# Fitting a minibinder to an HTH gntR-type domain-containing protein

This site on an HTH gntR-type domain-containing protein posed a problem of mixed chemistry. Hydrophobic side chains lay among charged ones, across both helices and loops, so a binder had to cover nonpolar surface without stranding polar groups away from water. The structures here were computed, and every outcome is a predicted shift in binding rather than a measurement.

Target sequence: MGQISENPPQQRPRTLADQVHETLCEMLLSGQLKPRDRISLRDLAERLDVSMMPVREAVSRLAASGALLVEPKRAVQVPLISAAEFEDLTEMRMLTEGQAARLAAERASPEQIEEILALAARFEDLLDSAYGTAEPVAANKDLHFALYRAAGSPVLMDVIRMLWLKAGPIINYDIGVSSLPLEEEMTRSRTHHSRSHHRQLCEALEARDAEEAALAVTEDIRVASELIRARAEEELEDSRRRLLP

Starting minibinder, 68 residues: GLSKEDIAWMMIIAFLSHDNSGNTKVTAEELIEVAGFYMEEDLIRRLFRSAGAERLNLKQLLRALLRQ

Modelled complex:
Amino acid sequence: MGQISENPPQQRPRTLADQVHETLCEMLLSGQLKPRDRISLRDLAERLDVSMMPVREAVSRLAASGALLVEPKRAVQVPLISAAEFEDLTEMRMLTEGQAARLAAERASPEQIEEILALAARFEDLLDSAYGTAEPVAANKDLHFALYRAAGSPVLMDVIRMLWLKAGPIINYDIGVSSLPLEEEMTRSRTHHSRSHHRQLCEALEARDAEEAALAVTEDIRVASELIRARAEEELEDSRRRLLP
Amino acid sequence: GLSKEDIAWMMIIAFLSHDNSGNTKVTAEELIEVAGFYMEEDLIRRLFRSAGAERLNLKQLLRALLRQ
Repeated sequence: MGQISENPPQQRPRTLADQVHETLCEMLLSGQLKPRDRISLRDLAERLDVSMMPVREAVSRLAASGALLVEPKRAVQVPLISAAEFEDLTEMRMLTEGQAARLAAERASPEQIEEILALAARFEDLLDSAYGTAEPVAANKDLHFALYRAAGSPVLMDVIRMLWLKAGPIINYDIGVSSLPLEEEMTRSRTHHSRSHHRQLCEALEARDAEEAALAVTEDIRVASELIRARAEEELEDSRRRLLP
Repeated sequence: GLSKEDIAWMMIIAFLSHDNSGNTKVTAEELIEVAGFYMEEDLIRRLFRSAGAERLNLKQLLRALLRQ
């Protein structure tokens, strides 16, 4: 009888609460949980097929960072953030994620660059075939975090992840995560800018051009933020106009 | 307390995240359930009284808010 040649690599065990936490993070990062969404701890436990205790632990960890709110009746809510907080988060994202892109251009292995290029191509394909679903949002998240992982700074990654968890349900508005249709012209402009910025990023990575990589990422964030602000301003201006005699 | 602009932003994002048309109407009770933590319940009830309807969409809520 032959014997298995070697043991599989050692894996650190994940607790059930760790698994629940990662699932909740993915739901937030992919826009499956939206601002104003409200879910009981019991409903979460039932949805995830686990007991209440690991859910309470995972939710407590997210509440400590402000990504979720825990209400007195054991309800969990995705928080609403103010326009000022959104702007503050956007500026911090541009600063930190731009730096991560800069470092990635300098530090990424050839294999990491190839992975990022493949993820960018996947995102483009999903924009064509699955716009308005969760798939392009998840693909965008995968692309961005593969890039930030290649920066080789665990502290920077922790900061960026926290920013995405706080803003994630709202920052994906421009990709069509929700069933929100945009004006035809705005949809065309947004889709074009996303492709353009991701292609700029990929070219910068291949060229090891740190400043161009940072610019591609910061412009991607800035344009996405402007689209949601423009839509909100349009709604407000329309309402003000209808008040005037 | 929250400014009128903050409240408007929160309403816009809350509605457009679920229904980008903003045409879906809600009752005061439905809005209180999901937003009463952020917006005072009395303000929400005043918006509905001011508009004179049991159900309001995003644009009607914004108009009522701006009148306050």

Each trial made one swap in the parent, the best design up to that point, and was compared with it.

## 1. N20G

Binder Asn20, in the loop after helix 1, lay against target Leu180 and Pro181 and made a backbone hydrogen bond to Arg231. Glycine was predicted to be neutral, and the parent stayed. The hydrogen bond survived while the packing disappeared, suggesting that the side chain added little in this parent.

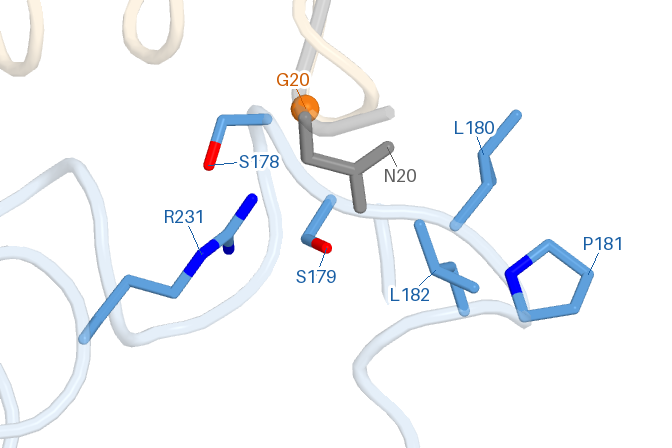
N20G near target Leu180, Pro181 and Arg231, with the old side chain gray, the new one orange and target residues blue. The close-ups each come from a single predicted structure, whose polar contacts are dashed; some don't hold up in repeat predictions, and the text doesn't count them.

## 2. L58H

Leu58, on binder helix 4, rested against target Glu235. The histidine variant ranked worse and was set aside. It could not be placed reliably on the target; perhaps a polar ring was a poor substitute for leucine along the glutamate's aliphatic stem.

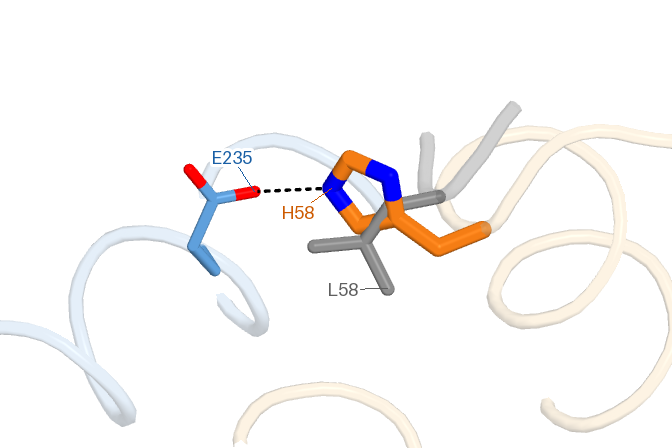
L58H beside target Glu235.

## 3. I13L

Ile13, on binder helix 1, made hydrophobic contact with target Ile170. Leucine ranked about the same and was not kept. It still met Ile170, and hydrogen bonds involving backbone appeared from binder His18 to target Arg36 and from binder Glu33 to target Gln77. Either aliphatic shape apparently fitted.

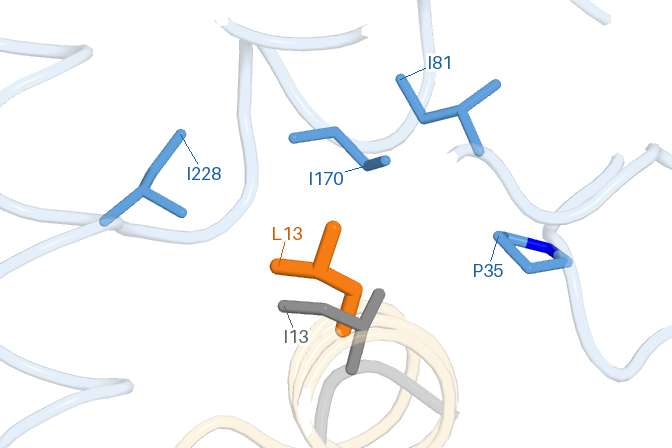
L13 and its predecessor in the I13L swap, among target Pro35, Ile81, Ile170 and Ile228.

## 4. S21W

Binder loop residue Ser21 only grazed target Arg231. The predicted effect of tryptophan was negative, so serine stayed. No dependable bound model emerged, though an indole may simply have been too bulky for this loop.

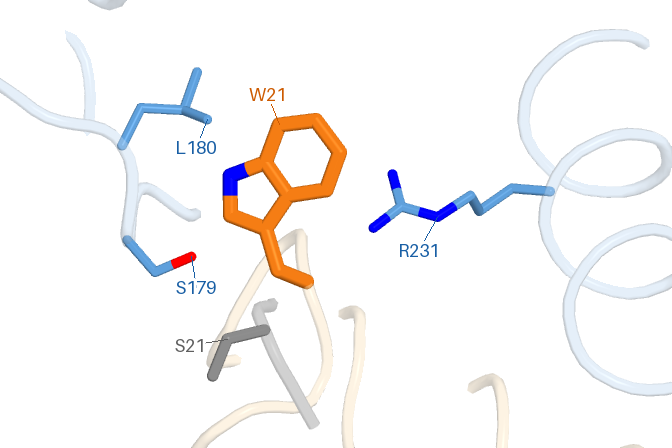
S21W near target Ser179, Leu180 and Arg231.

## 5. I13K

Lysine replaced binder Ile13, the partner of target Ile170. The swap was predicted to be strongly deleterious and was dropped. Its binding geometry was uncertain, but since leucine had been tolerated, the likely cost was putting a charge in nonpolar surroundings.

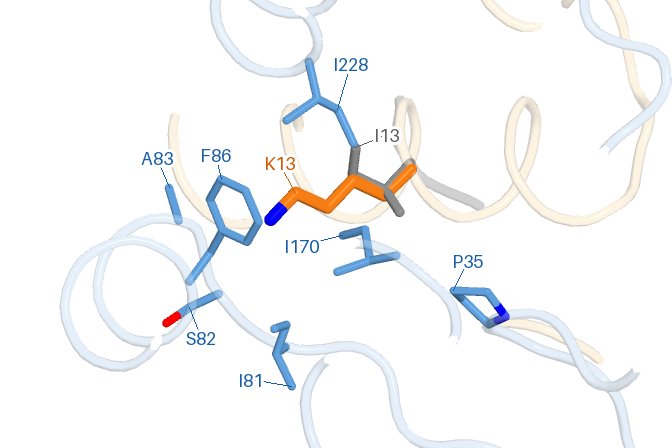
I13K superimposed on the parent's pose, with target Ile81, Phe86, Ile170 and Ile228.

## 6. D6P

Asp6, early in binder helix 1, made only glancing contact with target Ser82. Proline ranked far lower, leaving the parent unchanged. The variant had no trustworthy pose, and so faint a contact hardly explains the loss. Proline lacks an amide hydrogen and restricts the backbone, so it may have distorted the helix.

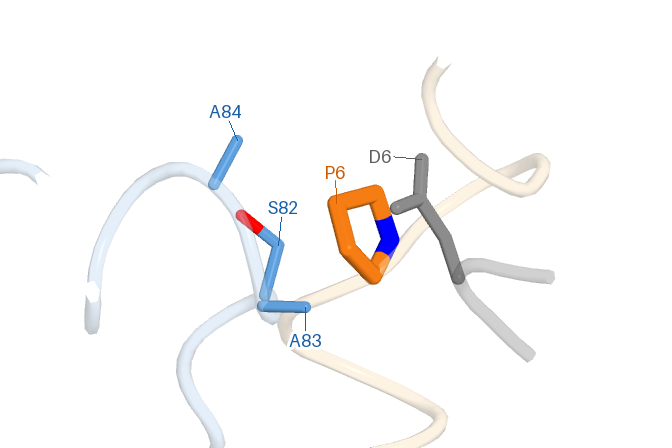
D6P overlaid on the parent's pose, beside target Ser82, Ala83 and Ala84.

## 7. L62T

Binder Leu62, a turn along helix 4 from Leu58, also leaned on target Glu235. Threonine was predicted to destabilize the complex and was not retained. Its contacts could not be assigned, but a shorter, beta-branched residue plausibly offered less packing and a less stable helix.

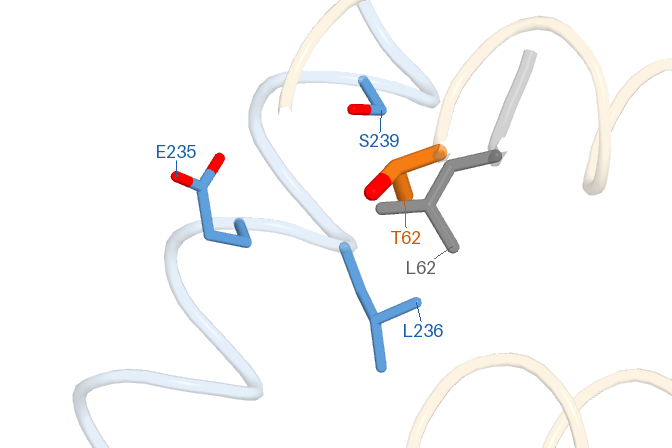
L62T with target Glu235, Leu236 and Ser239.

## 8. E33V

Glu33, on binder helix 2, formed a salt bridge with target Arg38. The predicted effect of valine was neutral, and glutamate stayed. Val33 packed against Arg38 and made a backbone hydrogen bond to target Gln77, while binder Val34 lost its own. Packing may have compensated for the ion pair, which is often worth little near solvent.

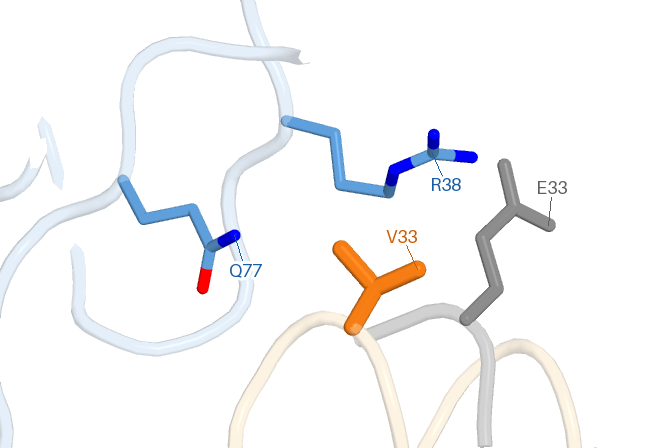
E33V with target Arg38 and Gln77.

## 9. S17D

Ser17, late in binder helix 1, touched target Pro35 and made a backbone hydrogen bond to Lys34. Aspartate ranked far worse and was discarded. No clear bound arrangement was found. Despite the nearby lysine, the carboxylate may have been forced to shed water without reaching a partner.

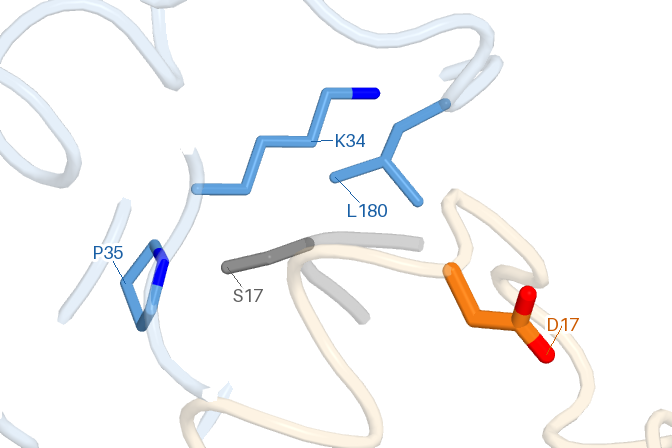
S17D placed on the parent's pose, near target Lys34, Pro35 and Leu180.

## 10. R63E

Arg63, on binder helix 4, lay against target Arg242 and Leu243, with the two arginine charges close together. Glutamate was predicted to be beneficial, and this variant became the parent. Glu63 packed against Arg242 and formed a salt bridge with it, so trading repulsion for attraction probably explains the gain.

The neighbours shifted too. Binder Lys59 lost its salt bridge to target Asp238 and came up against the like-charged Arg242, while binder Leu62 lost contact with target Glu235.

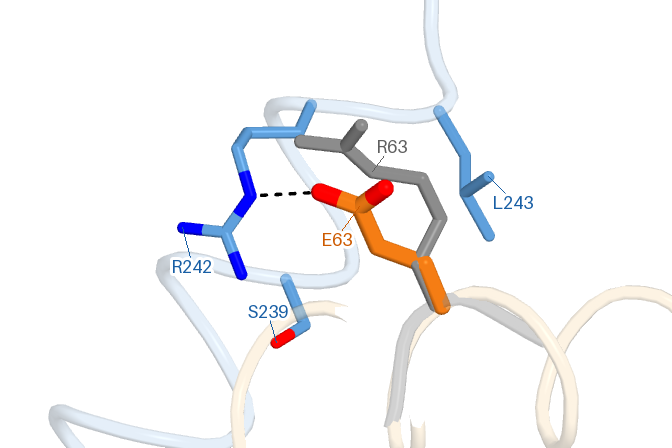
R63E with target Ser239, Arg242 and Leu243.

## 11. I12M

In the new parent, Ile12 of helix 1 sat against target Ala232, Glu235 and Leu236. Methionine ranked lower and was not kept. It reached the same residues, although binder Ala14 lost a backbone hydrogen bond to target Arg36. The local contacts do not explain the result; ordering a more flexible side chain may have carried a cost.

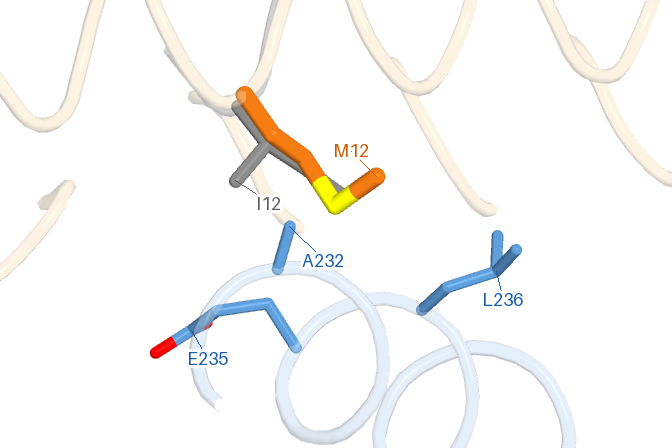
I12M against target Ala232, Glu235 and Leu236.

## 12. W9Y

Trp9, on binder helix 1, nestled among target Ser82, Ala83, Phe86, Arg229 and Ala232 and hydrogen-bonded to the backbone of Ile81. Tyrosine was predicted to destabilize the complex severely, so tryptophan remained. There was no reliable pose to inspect, but a phenol probably could not both fill the indole's space and reproduce its hydrogen bond.

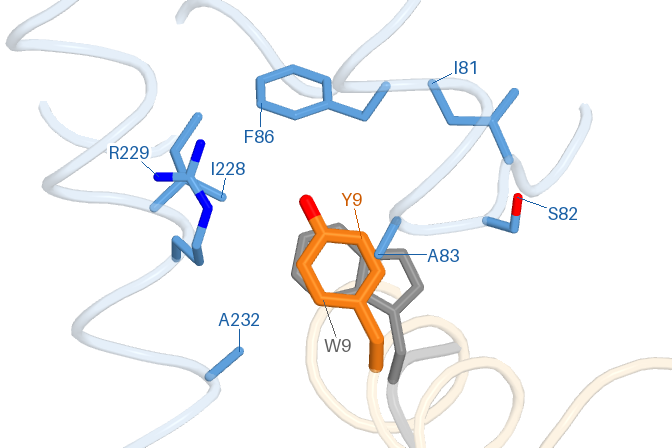
W9Y among target Ile81, Phe86, Arg229 and Ala232.

## 13. M10S

Met10, next along binder helix 1, lay across the target loop at Leu80, Ile81 and Ser82. Serine was predicted to be deleterious and was dropped. It still touched Leu80 and gained a hydrogen bond to the Ile81 backbone, apparently too little to repay the lost packing. Binder Ala14 and Val34 also lost backbone hydrogen bonds to the target.

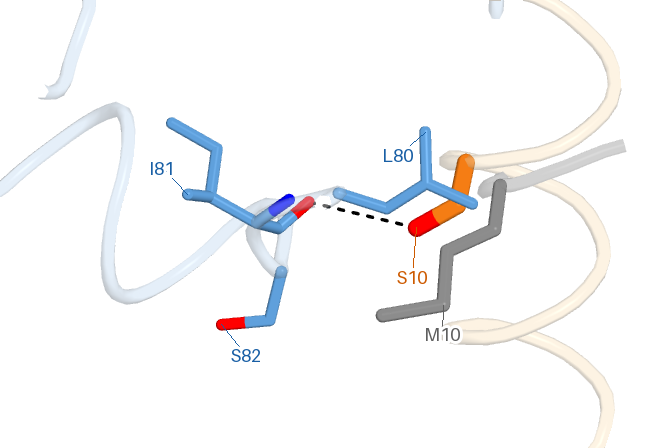
M10S beside target Leu80, Ile81 and Ser82.

## 14. M10Q

Glutamine, closer to methionine in length, next replaced binder Met10 over target Leu80 through Ser82. It ranked worse, and methionine stayed. Gln10 only brushed that loop, and binder Ile12 lost contact with target Leu236. Together with serine, this suggested that the position needed nonpolar surface as well as reach.

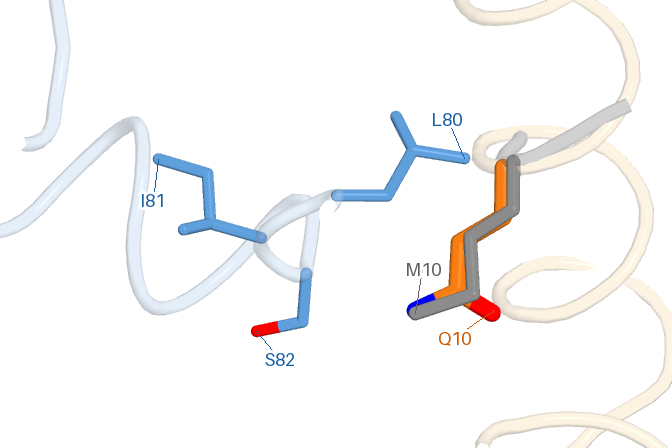
M10Q beside target Leu80, Ile81 and Ser82.

## 15. A35F

Ala35, on binder helix 2, had no persistent contact with the target. The predicted effect of phenylalanine was large and positive, and the swap joined R63E in the parent. The ring reached target Leu80, probably burying hydrophobic surface that a methyl group could not.

Binder Ile32 also gained a backbone hydrogen bond to target Arg74, binder Phe37 packed against that arginine, and binder Asn20 met target Val177. The salt bridge from binder Lys59 to target Glu235 was lost.

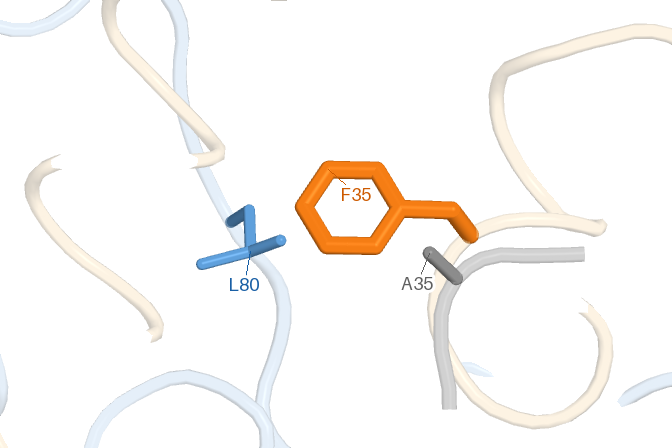
A35F beside target Leu80.

## 16. N20G

The swap from trial 1 recurred, with binder Asn20 now resting on target Val177 and Leu180. Glycine ranked higher and was carried forward. Gly20 merely skimmed target Val177, Ser178, Leu180 and Arg231. Meanwhile binder Phe15 gained contact with target Arg36, binder Ala14 lost its hydrogen bond there, and binder Ile13 and Ser17 left target Pro35.

These contacts offer no clear explanation. Glycine's backbone freedom may have let helix 1 settle differently, in a way that helped only in the parent carrying A35F+R63E.

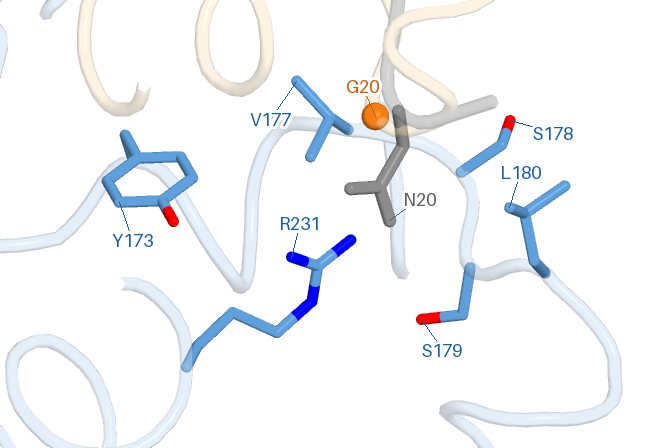
N20G near target Tyr173, Val177, Leu180 and Arg231.

## 17. R67A

Arg67, near the end of binder helix 4, lay on target Leu243. Alanine was predicted to be neutral, and the parent stood. Ala67 scarcely reached Leu243, while binder Met10 picked up target Ser82. The arginine's peripheral contact seemed dispensable.

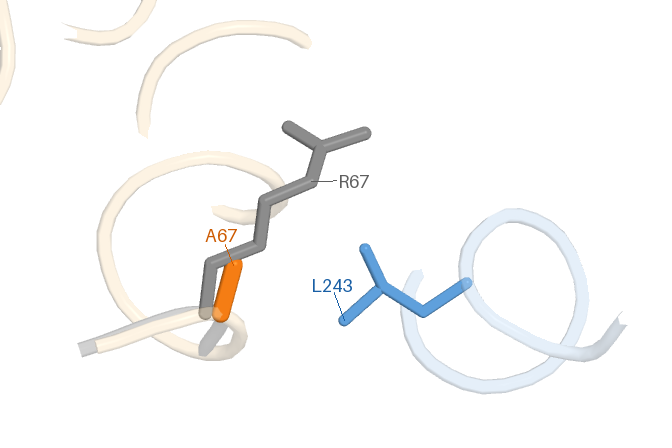
R67A beside target Leu243.

## 18. A14F

Ala14, on binder helix 1, fitted against target Arg36 and Leu80. Phenylalanine ranked lower and was not adopted. It touched the same residues, but binder Phe15 and His18 lost their packing against Arg36, and binder Glu5 lost a salt bridge to target Arg240. Despite new contacts elsewhere, including binder Ile13 with target Leu80, the ring probably crowded an already filled space.

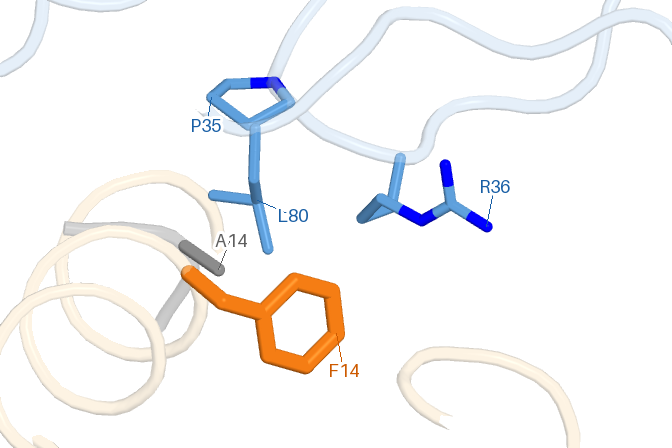
A14F with target Pro35, Arg36 and Leu80.

## The resulting design

The best design was the parent from trial 16, N20G+A35F+R63E. It ranked far better than the start, and its interface was predicted with confidence.

Final sequence: GLSKEDIAWMMIIAFLSHDGSGNTKVTAEELIEVFGFYMEEDLIRRLFRSAGAERLNLKQLLEALLRQ

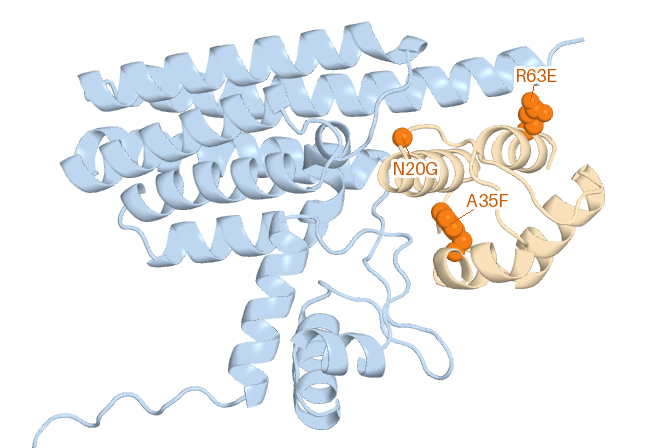
The final complex, with the target pale blue, the binder pale orange and side chains that differ from the start as orange spheres.

## What this target wants from a binder

The predictions favored a hydrophobic face on binder helix 1. Trp9 combined packing near target Phe86 with a hydrogen bond to the Ile81 backbone. Position 10 preferred long, nonpolar methionine, position 12 preferred isoleucine to methionine, position 13 accepted isoleucine or leucine, and position 14 did better small.

Elsewhere on the binder, they favored phenylalanine at 35 to cover target Leu80, glutamate at 63 opposite target Arg242, and leucines at 58 and 62. Glycine at 20 helped only in the later parent, so a neutral swap can merit retesting once the interface has changed. Positions 33 and 67 tolerated losing their charges.

The predictions weighed most heavily against proline at 6, tyrosine at 9, lysine at 13 and aspartate at 17. They also disfavored polar replacements at 10, 58 and 62, and large aromatic rings at 14 and 21. Added bulk was favored where it reached nonpolar target surface that the old side chain had not touched.